Interviewer: Which surface of the target does the binder cover?

Designer: The target is a bacterial DUF211 domain-containing protein, and the binder, an antibody Fv, covers a stretch of its beta strands and a neighbouring helix. Every structure here, and every gain, loss or unchanged result, is computed rather than measured.

Interviewer: The target sequence is: MVFVKRIVLDVLKPHQPNALEFSSSIAKAGSDYRVHLTVIEVDERTETLQIEVVGNAIDFEAVQSTISDMGGSLHSIDEVEVQSETDAG

The starting antibody is: VH: EVQLVESGAEVKKPGSSVKVSCKASGDGFLAYAISWVRQAPGQGLEWMGGIIPLFGAANYAQKFQGRVTITADESTSTAYMELSSLRSEDTAVYYCARQPILPKLAPDYGGALGVWGQGTTVTVSS VL: QSALTQPASVSGSLGQSVTISCTGSSSDIRGYFGISWYQQHPGKAPNLMIYDTKRASGVSNRFSGSKSGNTASLTISGLQAEDEADYYCSSLTDFPITVFGGGTKLTVL

A model of the two together, with the target as the first chain:
Amino acid sequence: MVFVKRIVLDVLKPHQPNALEFSSSIAKAGSDYRVHLTVIEVDERTETLQIEVVGNAIDFEAVQSTISDMGGSLHSIDEVEVQSETDAG
Amino acid sequence: EVQLVESGAEVKKPGSSVKVSCKASGDGFLAYAISWVRQAPGQGLEWMGGIIPLFGAANYAQKFQGRVTITADESTSTAYMELSSLRSEDTAVYYCARQPILPKLAPDYGGALGVWGQGTTVTVSS
Amino acid sequence: QSALTQPASVSGSLGQSVTISCTGSSSDIRGYFGISWYQQHPGKAPNLMIYDTKRASGVSNRFSGSKSGNTASLTISGLQAEDEADYYCSSLTDFPITVFGGGTKLTVL
């Protein structure tokens, strides 16, 4: 079994909510998530973001639904880091 | 050469369920998302849902929410689509198709459905 | 949730060019992966022809994709009899969710 430890997402966001609210909401999707958000491009109506999420076992569906609920669209998954199930304790 | 091989044709009664399999040959099953697309006779393509096996994450078209379940088994490189409460209008060809989960690294397909199964005919009749 | 609109049918003569349109929202057409195009012959699975504006591997250079405004276009030059098929556009605005257009039947005269 593998656990997803880190994902990097290419996300298109409407101007609202602001980037801080957006990243905070994603971090709240899990108890131990650390979120790093970089603004790549700002257009007249949208912002293109790179979003890194780090955790011990990332629930992709929770992250995905949080983004969608805020009006964001997932363009692509750019990076994935996985770890084998080696730490039983 | 990557191939998606679907299970054989099915004839089902109304009210029953059908489960279609899609076995991927070749390497890297976890590198892809698997989608299910159906086509009723004389009709267009209709995306039903898909799964990203690495994440265990399934998405469903709203029309099918509650009736369709999509799963994957990494150990056999096989995805499954189960459609319940079958009706005559569910008579269709059911395709599986795949796309890479890291589409920026996919030189031949981008994020598109690049490899398709041959389709499974499901007939719902009394 | 977006809808992609295609004409129901188009026709062209052998050796001529034809263009099939696909109209959607700005996010569908200008999304990172743009619009993909699939060809489907009767009784066969769809086959990827174009992703965004690029040809899939093995696809003839008679097929080209373009986009402008809220419209993506598939152009087929030098029409041949085997080009007679159904053509679908699709968008991937919210990975991995795919939306298909209604399809266009191409008749070669």

With each chain numbered sequentially, how do they meet?

Designer: In CDR-H2, heavy-chain Phe55 sits against a hydrophobic patch formed by target Val4, Ile7, Phe60, Ile77 and Val80. CDR-H3 lies along target Ser76 to Glu79, and the light-chain loops meet target Leu74 to Ile77. Each mutant is compared with the incumbent, the best design so far.

Interviewer: Does heavy-chain L102V leave the binder's affinity intact?

Designer: Yes, predicted affinity is intact. In CDR-H3, Leu102 rests against target Ile77, Asp78 and Glu79, and the shorter valine gives up Glu79. Heavy-chain Lys104 loses its salt bridge to target Asp10, while light-chain Tyr32 gains contact with target Asp10 and Ser76. Leucine's extra reach seems to matter little, and the starting design remains the incumbent.

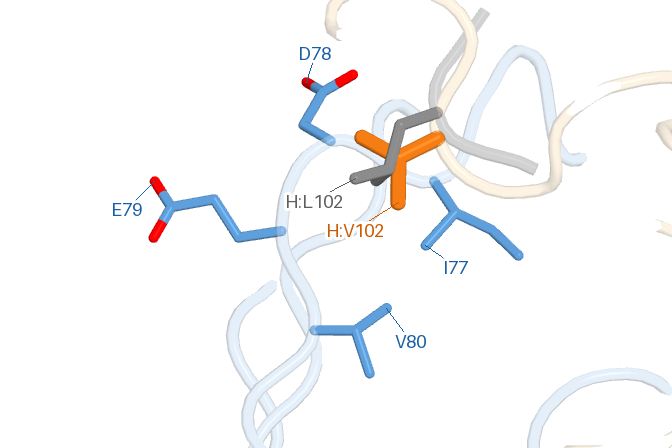
Heavy-chain L102V, with the old side chain in gray, the new one in orange, and target Ile77, Asp78, Glu79 and Val80 in blue. Only one of the repeated predictions is pictured each time, with dashes for its possible hydrogen bonds; the text follows the consensus of the predictions, so the two can differ.

Interviewer: Describe the binding consequence of light-chain Y32H.

Designer: None, as predicted binding goes. Tyr32 in CDR-L1 leans on target His75, whereas the smaller histidine only grazes target Asp10, His75 and Ser76. Light-chain Phe33 also loses contact with target His75, which suggests that close packing there contributes little. The tyrosine stays.

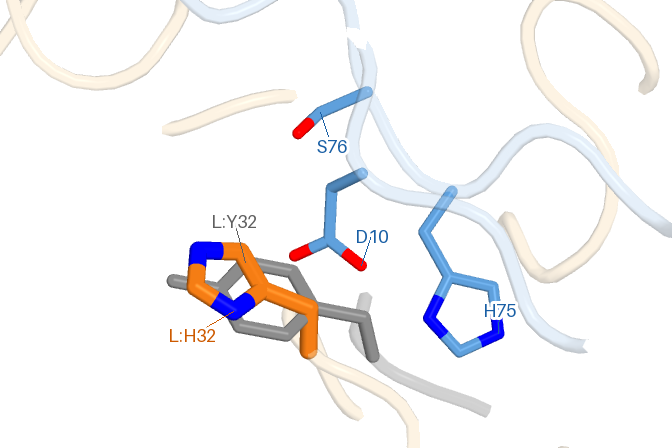
Light-chain Y32H beside target Asp10, His75 and Ser76.

Interviewer: Does light-chain F95M weaken the interaction with the target?

Designer: Yes, it weakens the predicted interaction. Phe95 in CDR-L3 forms a backbone-to-backbone hydrogen bond with target Leu74 and nestles against target Leu74 and Ile77. The methionine mutant cannot be placed reliably, so its contacts are unknown. A flexible side chain may be a poor substitute for the rigid ring, and the mutation is dropped.

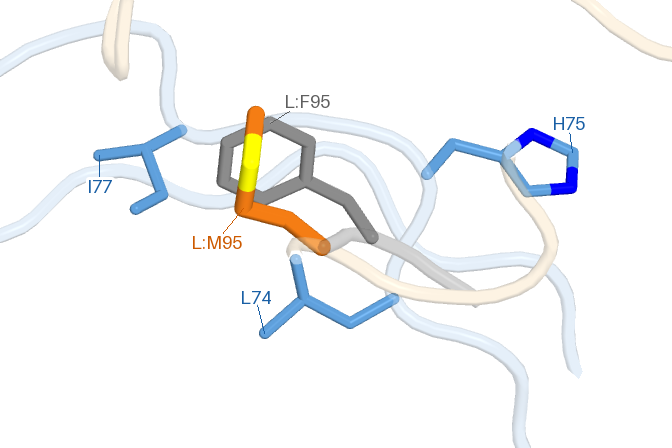
Light-chain F95M with target Leu74, His75 and Ile77.

Interviewer: Does heavy-chain L102N leave affinity intact?

Designer: No, predicted affinity actually increases, and by a lot. Where leucine lies against target Ile77, Asp78 and Glu79, asparagine only brushes Ser76, Ile77 and Asp78. Its neighbour, heavy-chain Ile101, gains a backbone-to-backbone hydrogen bond with target Ile77, which heavy-chain Ile52 now touches too. Heavy-chain Leu54 shifts from target Val82 to Val80, and light-chain Phe33 and Phe95 let go of target Ser76 and Ile77, respectively.

My inference is that a small polar residue lets the loop pair its backbone with the target strand, which neither leucine nor valine does. This mutant becomes the incumbent.

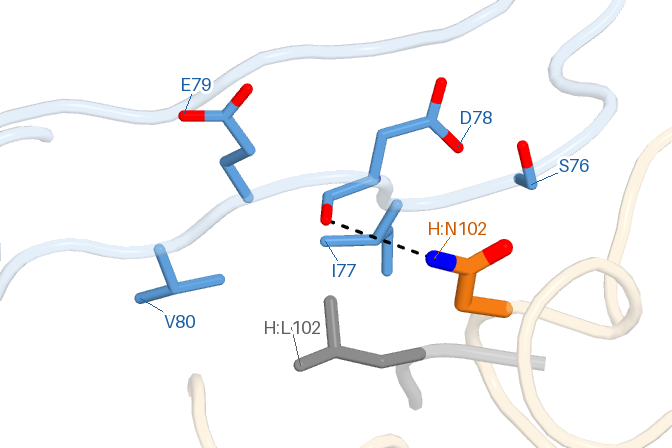
Heavy-chain L102N along target Ser76 to Val80.

Interviewer: What is the binding consequence of heavy-chain F55W?

Designer: Decline, predicted to be steep. Phe55 fits against target Val4, Ile7, Phe60, Ile77 and Val80, and with tryptophan no trustworthy arrangement of the complex emerges. The larger ring may not fit that patch, though there are no contacts to confirm it. Phenylalanine is retained.

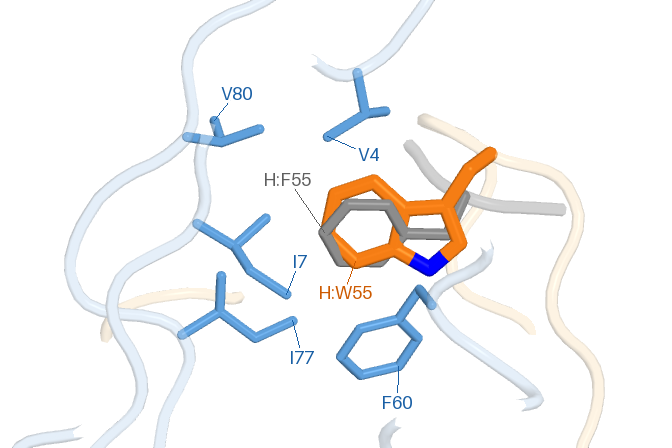
Heavy-chain F55W with target Val4, Ile7, Phe60, Ile77 and Val80.

Interviewer: Does heavy-chain N102F weaken the interaction?

Designer: Yes, it greatly weakens the modelled interaction. Phenylalanine replaces asparagine's light touch with packing across target Ile77 to Val80, and light-chain Phe33 and Phe95 regain their earlier contacts. However, heavy-chain Ile101 loses its backbone bond to target Ile77, heavy-chain Ile52 leaves that same residue, and heavy-chain Ala58 loses its backbone bond to target Glu61.

As with leucine and valine, hydrophobic packing here appears to come at the expense of backbone pairing. Asparagine stays.

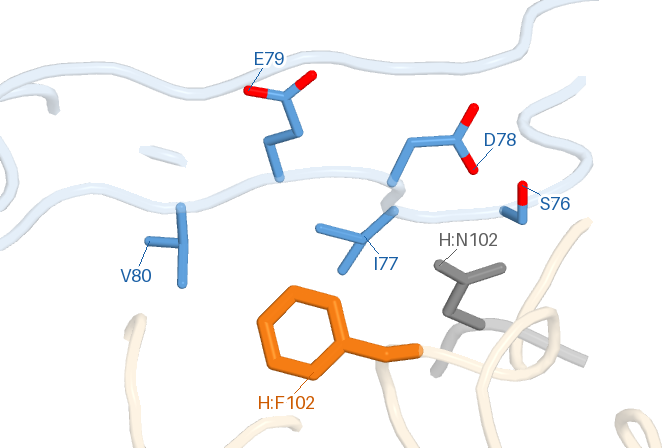
Heavy-chain N102F along target Ser76 to Val80.

Interviewer: Is affinity left intact by heavy-chain G110N?

Designer: Yes, computed affinity is about the same. Neither glycine nor asparagine makes lasting contact with the target from this CDR-H3 position. Elsewhere, target Ser76 trades a hydrogen bond with heavy-chain Lys104 for one with heavy-chain Asn102. The incumbent is unchanged.

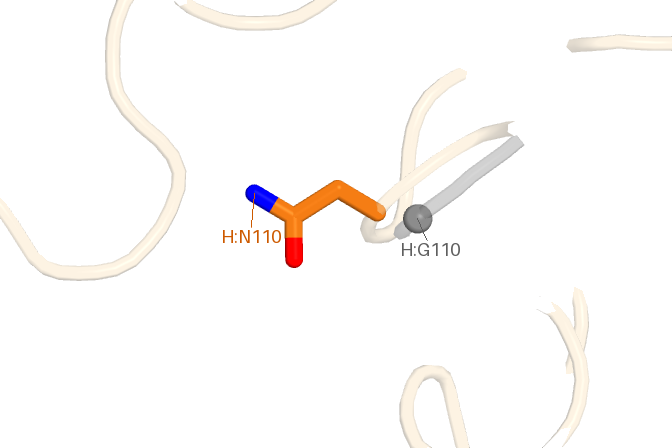
Heavy-chain G110N, with no target residue near enough to be drawn.

Interviewer: Give me a verdict on the effect of heavy-chain F55I on binding.

Designer: Decline, and a large one in the predictions. Isoleucine still reaches target Val4, Phe60 and Val80, but misses Ile7 and Ile77. Heavy-chain Ile52 also loses target Phe60, and heavy-chain Lys104 its hydrogen bond to target Ser76. Since both a smaller and a larger hydrophobic residue fare badly, the patch probably selects for phenylalanine's size and shape. The mutation is discarded.

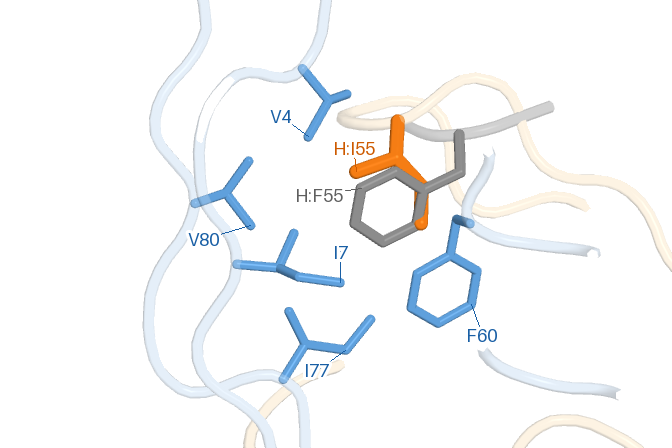
Heavy-chain F55I with target Val4, Ile7, Phe60, Ile77 and Val80.

Interviewer: Does heavy-chain I101G weaken the interaction?

Designer: Yes, the predicted interaction is far weaker. Ile101 in CDR-H3 meets target Ile77 through both packing and a backbone hydrogen bond, and glycine keeps only the bond. Hydrogen bonds also disappear between heavy-chain Lys104 and target Ser76, and between light-chain Asp94 and target Ser68 and the Leu74 backbone. Removing the side chain probably costs hydrophobic burial and loosens the loop. Isoleucine stays.

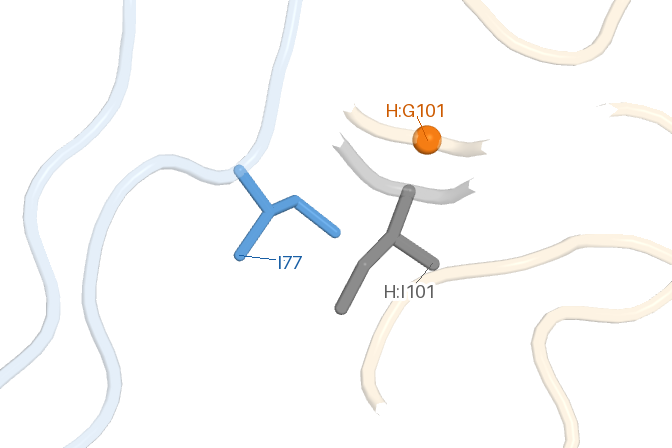
Heavy-chain I101G next to target Ile77.

Interviewer: Does light-chain F95H leave affinity intact?

Designer: No, predicted affinity drops. Like phenylalanine, histidine touches target Leu74 and keeps the backbone bond to it. Light-chain Asp94 loses its hydrogen bond to target Ser68, and target Ser76 switches from heavy-chain Lys104 to Asn102. The local contacts don't explain the drop, though a more polar ring may suit the target's leucine less well. The incumbent holds.

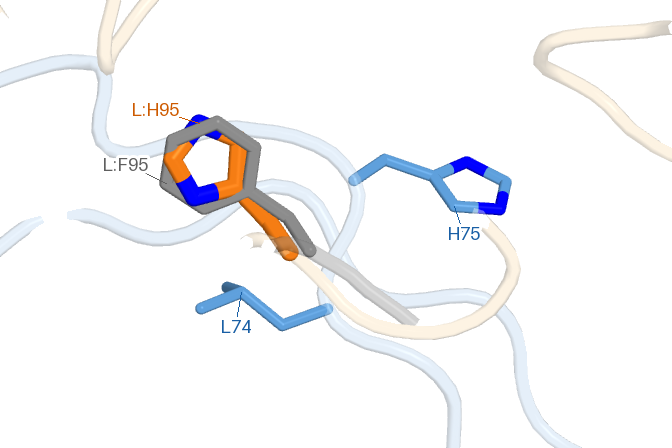
Light-chain F95H beside target Leu74 and His75.

Interviewer: Sum up the binding consequence of heavy-chain K104Y.

Designer: None, by the computed estimate. Lys104 in CDR-H3 forms salt bridges with target Asp10 and Asp78 and a hydrogen bond with Ser76, while tyrosine finds no stable partner. Heavy-chain Pro103 loses target Ser76 as well. But heavy-chain Asn102 now settles against that serine and hydrogen-bonds to target Asp78 and the Ile77 backbone. That may compensate, or the salt bridges may be worth little once the cost of shedding water is paid. Lysine stays.

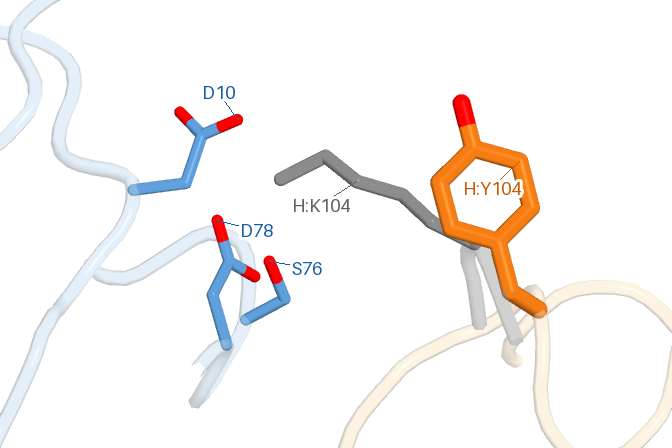
Heavy-chain K104Y with target Asp10, Ser76 and Asp78.

Interviewer: Does heavy-chain A58K weaken the interaction?

Designer: No, the modelled interaction is essentially unaffected. This CDR-H2 residue bonds to target Glu61 through its backbone, which lysine does just as alanine does. The added charge forms no salt bridge with that glutamate, and heavy-chain Lys104 loses its hydrogen bond to target Ser76 at no evident cost. The mutation is not carried forward.

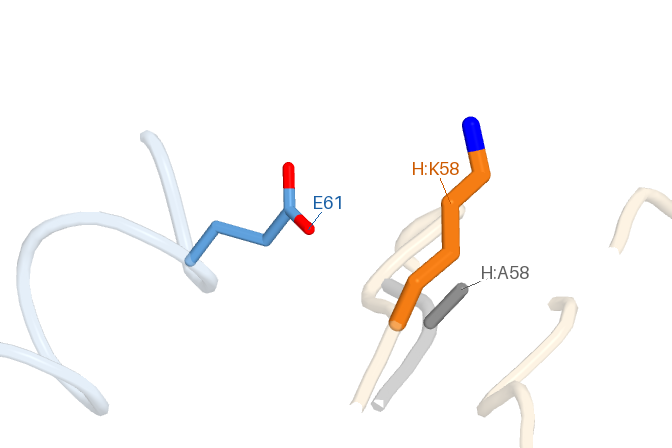
Heavy-chain A58K near target Glu61.

Interviewer: Does light-chain T93I leave affinity intact?

Designer: No, affinity is actually predicted to increase. Thr93 in CDR-L3 only skims target Ser73 and Leu74, and isoleucine skims those and His75. So small a change in contacts doesn't really explain the gain. Isoleucine keeps threonine's branched shape while replacing the hydroxyl with hydrocarbon, which might help seat the loop. The new incumbent carries this mutation along with heavy-chain L102N.

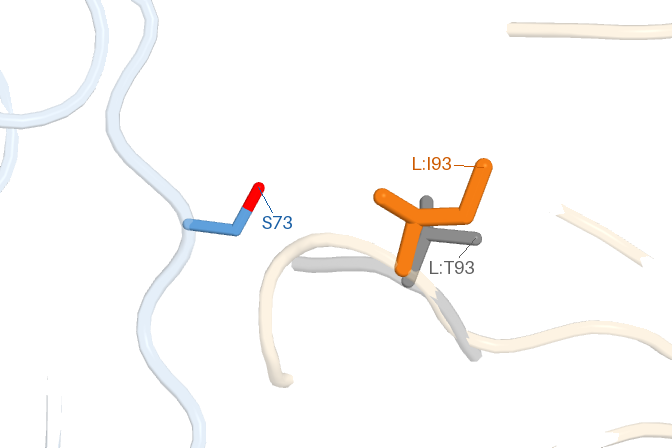
Light-chain T93I beside target Ser73.

Interviewer: What verdict describes the effect of heavy-chain I101F on binding?

Designer: Decline, computed to be severe. Phenylalanine preserves isoleucine's backbone bond and packing with target Ile77 and also reaches Val80, while light-chain Phe95 gains a backbone hydrogen bond to target Gln64. The visible loss is the contact between heavy-chain Ile52 and target Ile77. The ring may crowd that junction, but the contacts alone don't account for so large a fall. The incumbent stands.

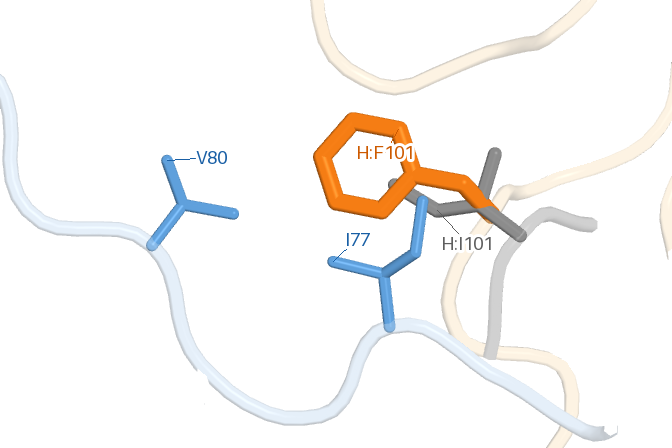
Heavy-chain I101F with target Ile77 and Val80.

Interviewer: Does heavy-chain I101L weaken the interaction?

Designer: Yes, it is predicted to weaken it sharply. Leucine keeps both the backbone bond and the packing with target Ile77, and only the hydrogen bond from light-chain Asp94 to target Ser68 goes missing, which hardly explains the result. With glycine and phenylalanine also faring badly, I infer that isoleucine's size and its branch close to the backbone both matter. The mutation is dropped.

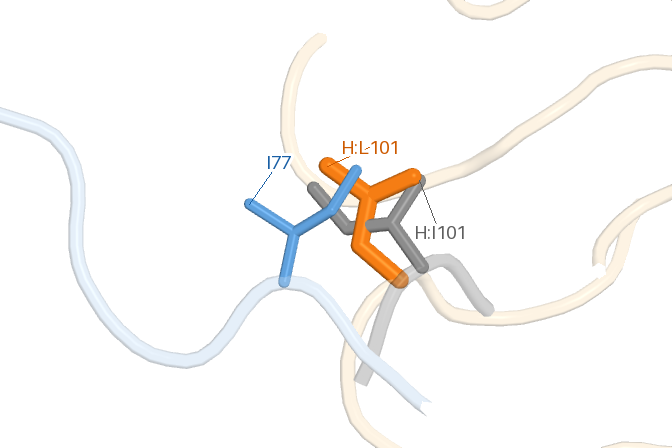
Heavy-chain I101L next to target Ile77.

Interviewer: Which design is best overall?

Designer: The one with heavy-chain L102N and light-chain T93I. It is predicted to bind far better than the start, with moderate confidence in the modelled interface. Its sequence is: VH: EVQLVESGAEVKKPGSSVKVSCKASGDGFLAYAISWVRQAPGQGLEWMGGIIPLFGAANYAQKFQGRVTITADESTSTAYMELSSLRSEDTAVYYCARQPINPKLAPDYGGALGVWGQGTTVTVSS VL: QSALTQPASVSGSLGQSVTISCTGSSSDIRGYFGISWYQQHPGKAPNLMIYDTKRASGVSNRFSGSKSGNTASLTISGLQAEDEADYYCSSLIDFPITVFGGGTKLTVL

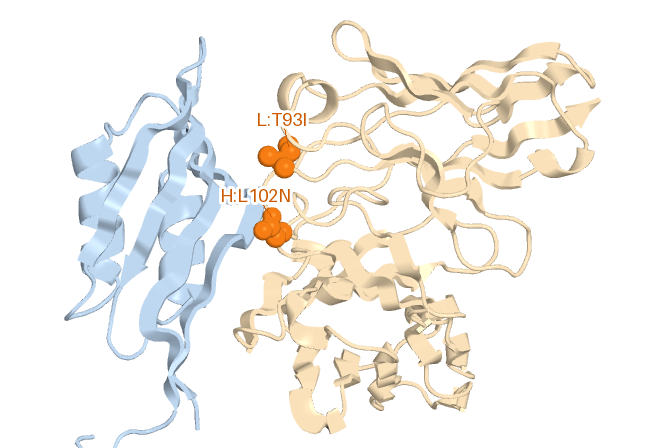
The whole final complex, with the target in pale blue, the binder in pale orange, and the side chains changed by heavy-chain L102N and light-chain T93I as orange spheres.

Interviewer: What does this target want from a binder?

Designer: The predictions favor closely fitted hydrophobic side chains together with backbone pairing to the target's strand residues. That means heavy-chain Phe55 on the patch around target Phe60 and Ile77, heavy-chain Ile101 bonded to target Ile77, and light-chain Phe95 bonded to target Leu74. They also favor small, polar asparagine at heavy-chain 102, apparently because it permits the neighbouring backbone bond, and isoleucine at light-chain 93, for less clear reasons.

Light-chain 32 and heavy-chain 58, 104 and 110 tolerate the replacements tried, even when salt bridges are lost. The predictions argue against hydrophobic residues at heavy-chain 102, methionine or histidine at light-chain 95, and changes of size or shape at heavy-chain 55 and 101, even one as modest as isoleucine to leucine.